Designing a minibinder against an OGFr conserved domain

The target was an opioid growth factor receptor (OGFr) conserved domain-containing protein, possibly a single domain of it. All structures and binding effects described here came from computer prediction, and none from laboratory measurement.

Target sequence: MDNDARLIAFYRGEGQDHKGRLLEEIWALSSFWLEHTHDYIQWLFPIPEAGRFNAFAPLLTSDVQAAFEREEPLRRHQQRSLDVMLDFFGLLRDGNDITAQPTLSMQTHIWLKAGGHNHLRITRMIRSLALCHQPTLARAVQQAVIELGTQHGVVSEASLRYWREAF

Starting design: MRELLLKYMSEYLDKDEVEMIRMIFIEAERQGRFEILREIYRAGFEAKKTGNMKKVIRDVTLYFM

This is the structural model for those sequences.
Amino acid sequence: MDNDARLIAFYRGEGQDHKGRLLEEIWALSSFWLEHTHDYIQWLFPIPEAGRFNAFAPLLTSDVQAAFEREEPLRRHQQRSLDVMLDFFGLLRDGNDITAQPTLSMQTHIWLKAGGHNHLRITRMIRSLALCHQPTLARAVQQAVIELGTQHGVVSEASLRYWREAF
Amino acid sequence: MRELLLKYMSEYLDKDEVEMIRMIFIEAERQGRFEILREIYRAGFEAKKTGNMKKVIRDVTLYFM
Repeated sequence: MDNDARLIAFYRGEGQDHKGRLLEEIWALSSFWLEHTHDYIQWLFPIPEAGRFNAFAPLLTSDVQAAFEREEPLRRHQQRSLDVMLDFFGLLRDGNDITAQPTLSMQTHIWLKAGGHNHLRITRMIRSLALCHQPTLARAVQQAVIELGTQHGVVSEASLRYWREAF
Repeated sequence: MRELLLKYMSEYLDKDEVEMIRMIFIEAERQGRFEILREIYRAGFEAKKTGNMKKVIRDVTLYFM
């Protein structure tokens, strides 16, 4: 199955990723598995850039982007993927409003620390949302992580710059 | 050794890029991705000769995104 067909089928909830996981199975992962699994975020938030170490990752081609523009269910499913990751980060979304959960803390939500791999995941999330024709959400996420990462955490200036420049 | 490499790379990368590579280096060590560490070292030591450092850093960054 080619890249575009497979990514679209996955995001319809009808196809498997490279590990045999369905979209709904990834949505059901515990916080422990969301933190310690390193190959699902590329399926939830695809981007068009290919890297030589990331051959398993599907590419967000212009044809897949067009499918997200045409098909509301794909956008709705990416919003659900976003909500899973926001909850994992101790955040809550209502429409385009993203706020801190009462439990948000650096002890529990380690993305608030100065660095870490979740900062790179956040860059991908912002970029993918924008390219998947959800730019208002992408900007809401971008603004929220910059503001709350500074207010509740000690996120480095380098990560803040990458988030600002993600789209 | 890492800090010496990052000092060399700072002649070609701005401070935020260097800090991002420090983050990636630490995470690659944590995950045991030694082939990625080797590529960062190679890119840093050969940057002047190949003009290729930013491409290698882009590929490594994409792995962790």

The starting design was a 65-residue helical minibinder. Its second helix lay against the target's G115, H117, L120, A158 and Y162, while its third and fourth helices gathered around the target loop bearing R52 and F53. At the end of the binder chain, M65 rested on the target's L120, T123 and R124.

1. Q31L changed a glutamine in the binder's second helix that lay against target H38. What happened to predicted binding was that it went down relative to the starting design. Leucine still touched H38, but binder R58 lost its hydrogen bond to the backbone of target A50. A polar side chain may have been the better neighbour for this histidine.

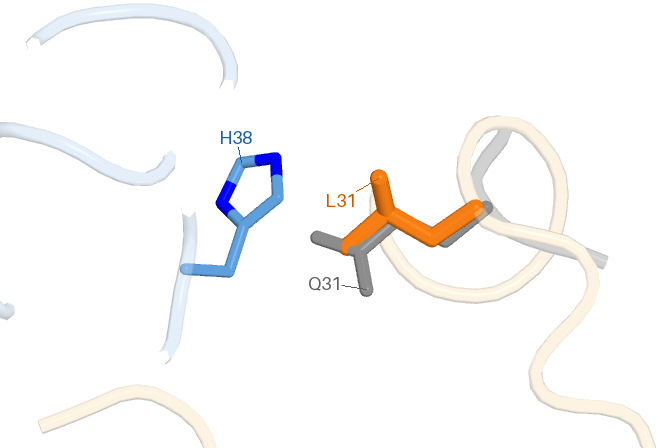
Q31L beside target H38, with the old side chain in gray, the new one in orange and target residues in blue. In every panel, a dashed line is a polar contact in that particular model; the description keeps to bonds found in a majority of the models.

2. Binder E27, also in the second helix, rested on target H117. Consider E27Q, which was predicted to worsen binding greatly. The variant could not be placed reliably on the target. Since glutamine is close to glutamate in size, the negative charge probably mattered.

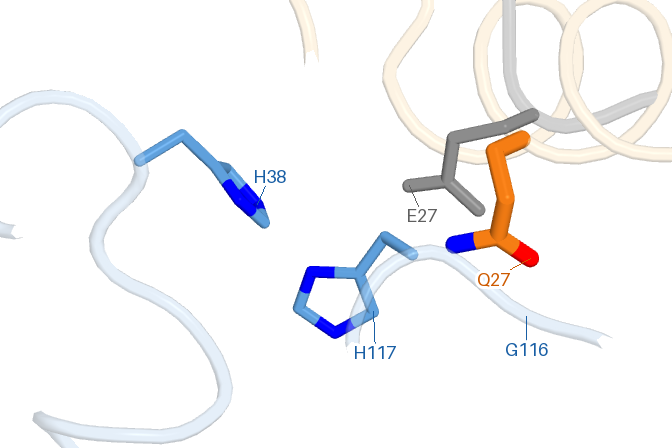
E27Q with target H38, G116 and H117.

3. D14Q replaced a binder loop aspartate that formed a salt bridge with target R161. In this variant, the binder's modelled hold on the target was far weaker. No dependable pose emerged, plausibly because a neutral amide could not replace the charge pairing with arginine.

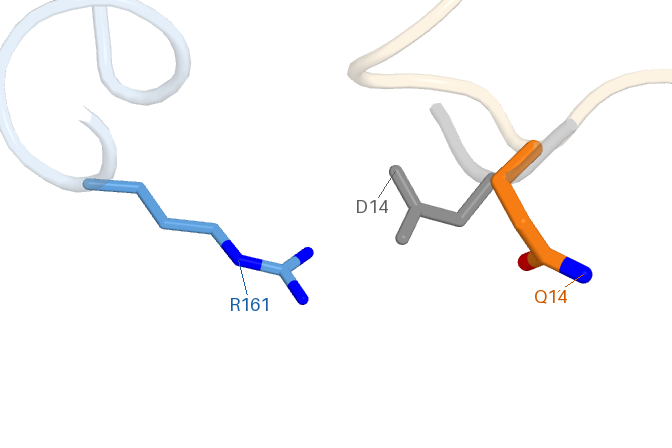
D14Q with target R161.

4. R33Y changed a binder loop arginine that had no consistent contact with the target. Note: it was expected to strengthen the complex greatly, and the variant became the current lead. Tyrosine lay against target H38 and hydrogen-bonded to the backbone of H36 and H38. The second helix also resettled: binder E17 took over a salt bridge to target R161 from D16, and binder M23 and I24 met target A114 and G116, respectively. A ring tipped with a hydroxyl apparently suited a site offering both a histidine surface and backbone partners.

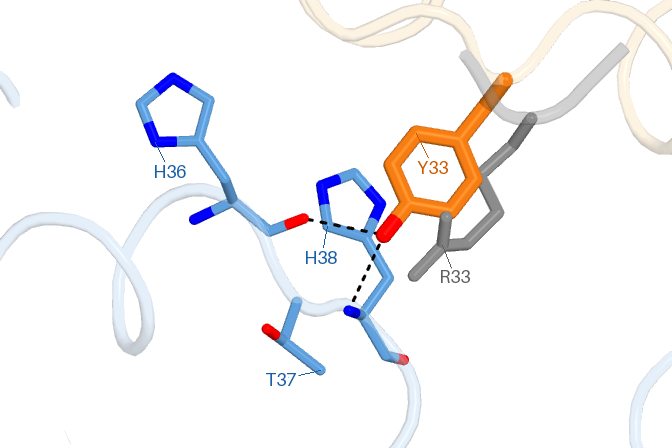
R33Y with target H36, T37 and H38, the old binder overlaid on the variant's pose.

5. K55V removed a fourth-helix lysine that sat near the likewise positive target R52. Introducing it lowered predicted binding sharply against the current lead, and no trustworthy pose was found. Relief of charge repulsion was evidently not enough; perhaps valine, which is nonpolar and a poor helix former, unsettled this helix.

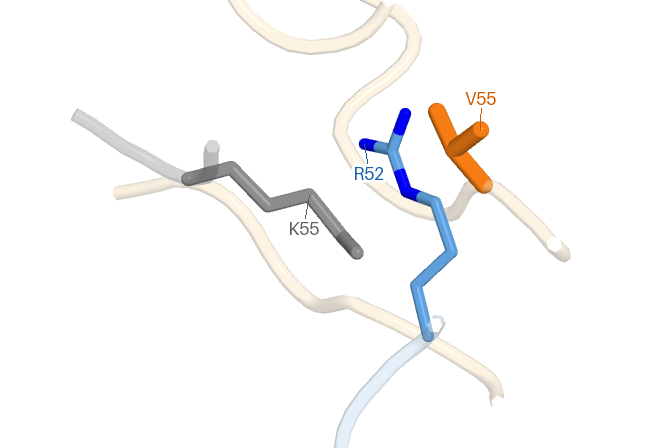
K55V with target R52, the variant overlaid on the earlier design's pose.

6. L62F enlarged a fourth-helix leucine that touched target E49 and hydrogen-bonded through its own backbone to target N54. What happened to computed binding was that it fell. Phenylalanine kept those contacts and reached target I47, but binder D59 lost its salt bridge to target R52, and binder T61 left target Y162. The larger ring may have nudged the helix out of place.

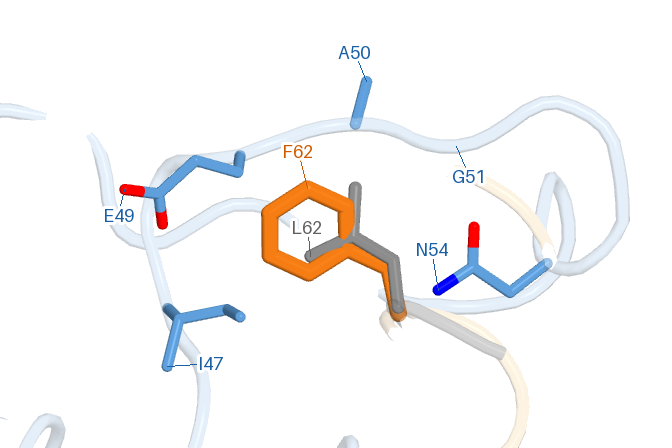
L62F with target I47, E49 and N54.

7. Binder I24, in the second helix, nestled against target G116, H117 and L120. Consider I24Y, which made predicted binding much worse. Tyrosine retained that packing and added hydrogen bonds to the backbone of G116 and L120. However, binder M20 came away from target L120, and binder M23 from target A114 and G115, suggesting that the added bulk displaced its neighbours.

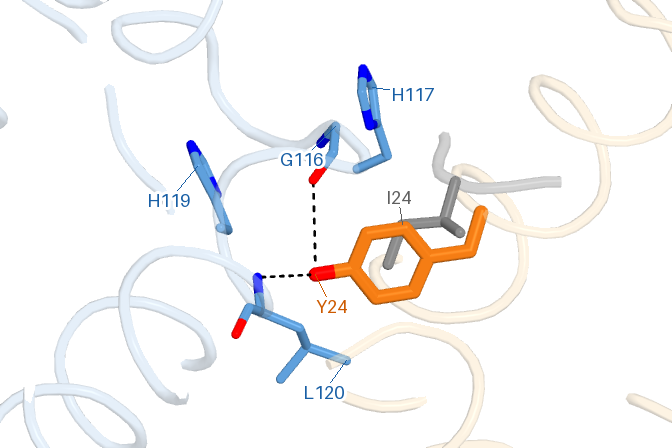
I24Y with target G116, H117, H119 and L120.

8. V60A trimmed a fourth-helix valine that only grazed target F53. In this variant, the binder's predicted hold was essentially unchanged, and the change was not kept. Alanine grazed F53 too, although binder T61 lost touch with target Y162. Valine's extra methyl groups seemed to contribute little.

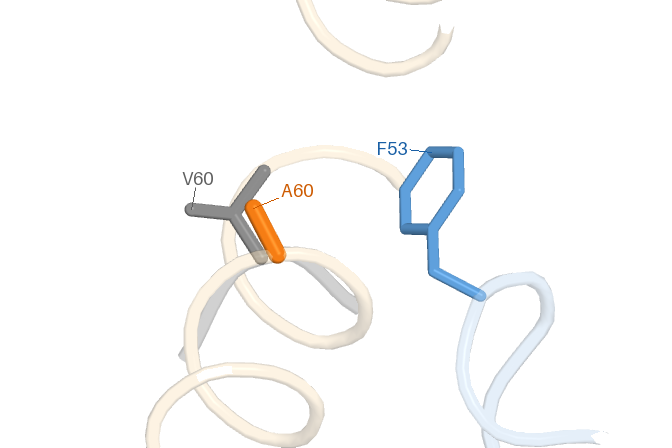
V60A with target F53.

9. F64R replaced a fourth-helix phenylalanine in light contact with target H38, H117, L120 and R121. Note: this was expected to weaken the complex. Arginine hydrogen-bonded to H38, including its backbone, and lay against H38, H117 and L120. Meanwhile binder M65 left target L120, and binder D59 lost its hydrogen bond to the backbone of target R52. Those losses, perhaps with repulsion from target R121, may have outweighed the new bonds.

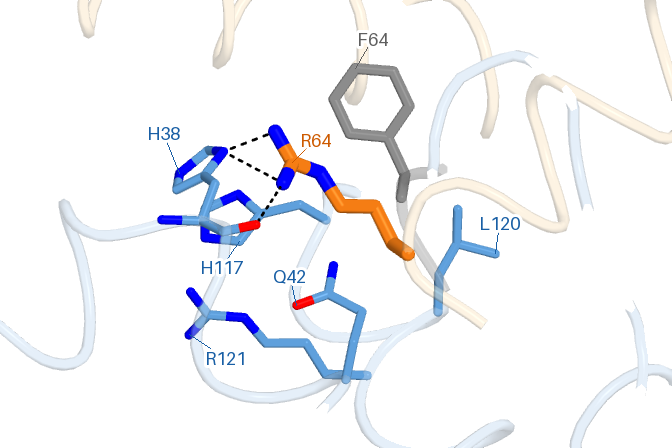
F64R with target H38, H117, L120 and R121.

10. D16K reversed the charge of a second-helix aspartate that touched target A158. Introducing it lowered computed binding steeply and left the binder's position uncertain. A likely cause was repulsion from target R161, which this aspartate had paired with in the starting design.

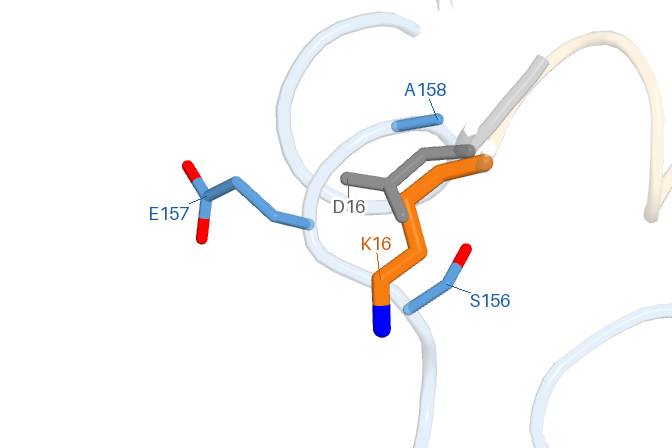
D16K with target S156, E157 and A158.

11. I40L exchanged a third-helix isoleucine, which leaned on target F53, for its isomer. What happened to predicted binding was that it dropped a long way. Leucine made no lasting target contact, and the second-helix contacts that had arrived with R33Y gave way to the earlier ones. Side-chain shape at F53 thus appeared to influence how the whole binder sat.

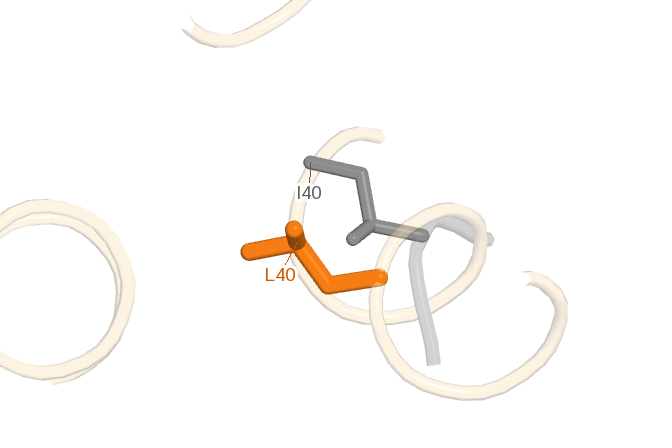
I40L, the old binder overlaid on the variant's pose, with no target residue near enough to draw.

12. Consider I24V, which shortened the second-helix isoleucine lying on target G116, H117 and L120. It was predicted to worsen binding severely. Valine merely brushed L120, binder M23 left target A114, and binder Q31 traded its contacts with target E35 and H36 for packing on H38. Taken with I24Y, this suggested a space closely matched to isoleucine.

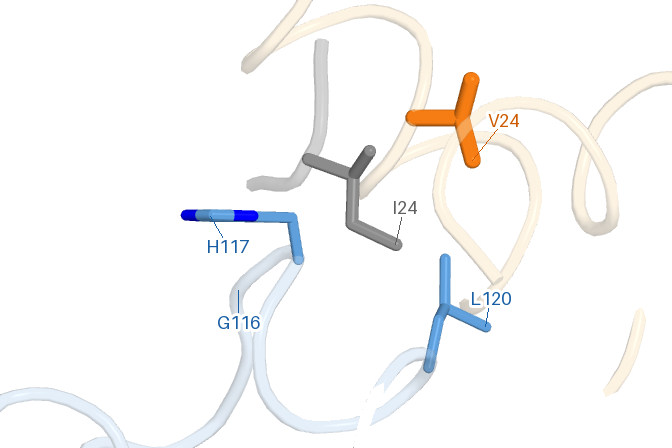
I24V with target G116, H117 and L120.

13. F25L changed a second-helix phenylalanine with no regular target contact. In this variant, the binder's modelled hold was about the same, so the current lead stayed. Leucine did not engage the target either, which probably explained the tolerance, even though binder T61 parted from target Y162.

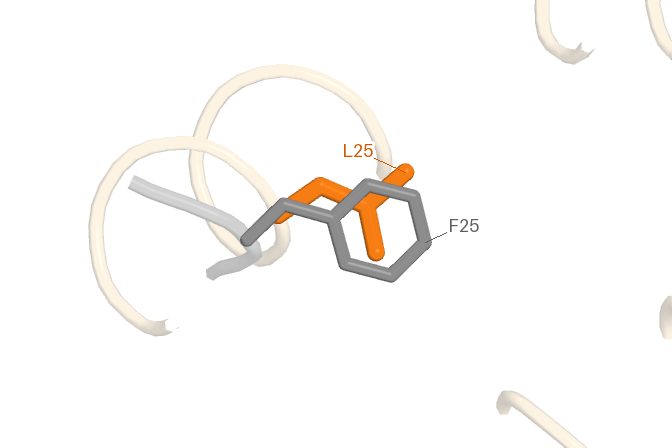
F25L, with no target residue near enough to draw.

14. M65D replaced the binder's terminal methionine, which rested on target L120, T123 and R124 and bonded through its backbone to R124. Note: the change was expected to weaken the complex greatly. Aspartate formed a salt bridge with R124 and touched L120 and R121, but no longer T123, and binder Y33 lost its bond to the backbone of target H38. The new charge pair apparently could not make up for a long nonpolar side chain.

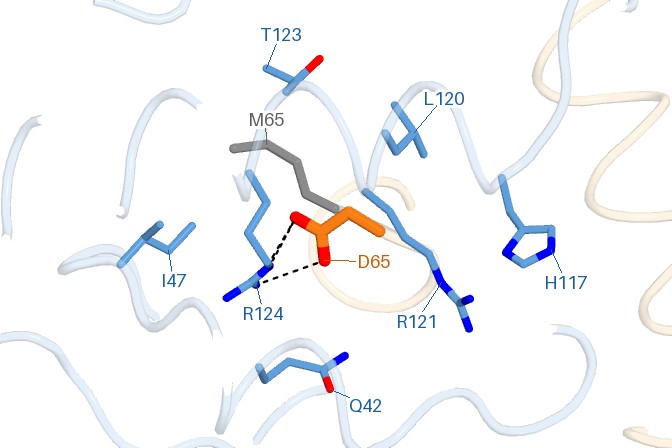
M65D with target L120, R121, T123 and R124.

15. D59I removed a fourth-helix aspartate that lay along target G51, R52 and F53, forming a salt bridge with R52 and a hydrogen bond to its backbone. Introducing it cut predicted binding drastically, and no convincing pose remained. Isoleucine could make neither polar interaction, which was the probable reason.

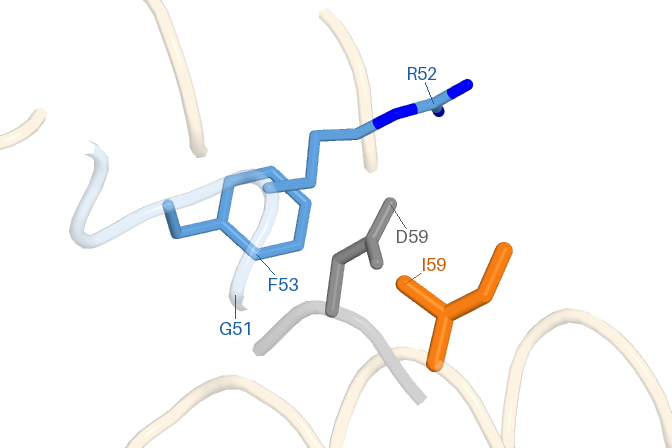
D59I with target G51, R52 and F53.

16. K55E reversed the charge of the fourth-helix lysine near target R52. What happened to predicted binding was that it went up, and the change joined R33Y in the current lead. Glutamate only skimmed R52, while binder D59 lost its bond to that residue's backbone and binder T61 left target Y162, so direct contacts did not explain the gain. Unlike valine, glutamate may have turned repulsion into attraction at a distance while still suiting a helix.

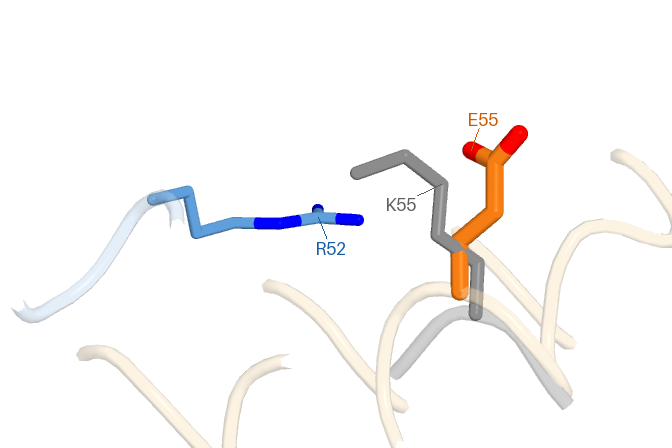
K55E with target R52.

17. Binder Y33 lay against target H38 and hydrogen-bonded to the backbone of H36 and H38. Consider Y33T at this loop position, which made computed binding far worse than that of the current lead. Threonine found no stable contact, and binder M20, M23 and I24 lost their packing on target L120, A114 and G116, respectively. A hydroxyl seemed insufficient without the reach and surface of the ring.

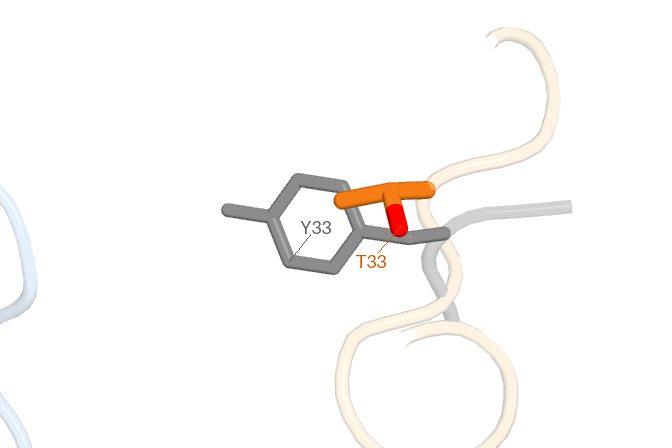
Y33T, the old binder overlaid on the variant's pose, with no target residue near enough to draw.

The best design overall carried R33Y and K55E. It was predicted to bind far better than the starting design, and its interface was modelled with confidence.

Final design: MRELLLKYMSEYLDKDEVEMIRMIFIEAERQGYFEILREIYRAGFEAKKTGNMKEVIRDVTLYFM

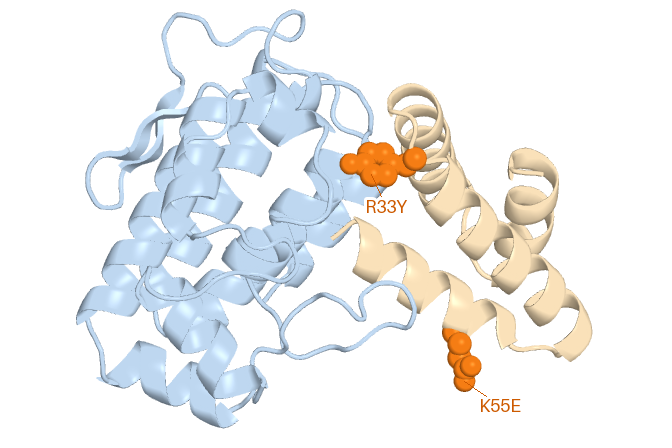
The final complex, with the target in pale blue, the binder in pale orange and the R33Y and K55E side chains as orange spheres.

For this target, the predictions favored a tyrosine at binder position 33, long enough to reach target H36 and H38. They favored acidic binder residues near the target's arginines, with D14 and D16 toward R161 and E55 and D59 toward R52, as well as binder E27 against target H117 and a polar Q31 near target H38. The preferred nonpolar contacts were specific in shape: binder I24 on target G116 and L120, I40 on target F53, L62 on target E49, and M65 across target L120, T123 and R124. Binder positions 25 and 60 tolerated the smaller side chains tried.

The predictions argued against neutralizing or reversing those acids, placing valine at binder position 55 or arginine at 64, and reshaping the closely fitted nonpolar residues. They also disfavored several changes that added a local hydrogen bond or salt bridge while disturbing contacts elsewhere, so each side chain had to suit the seating of the whole binder.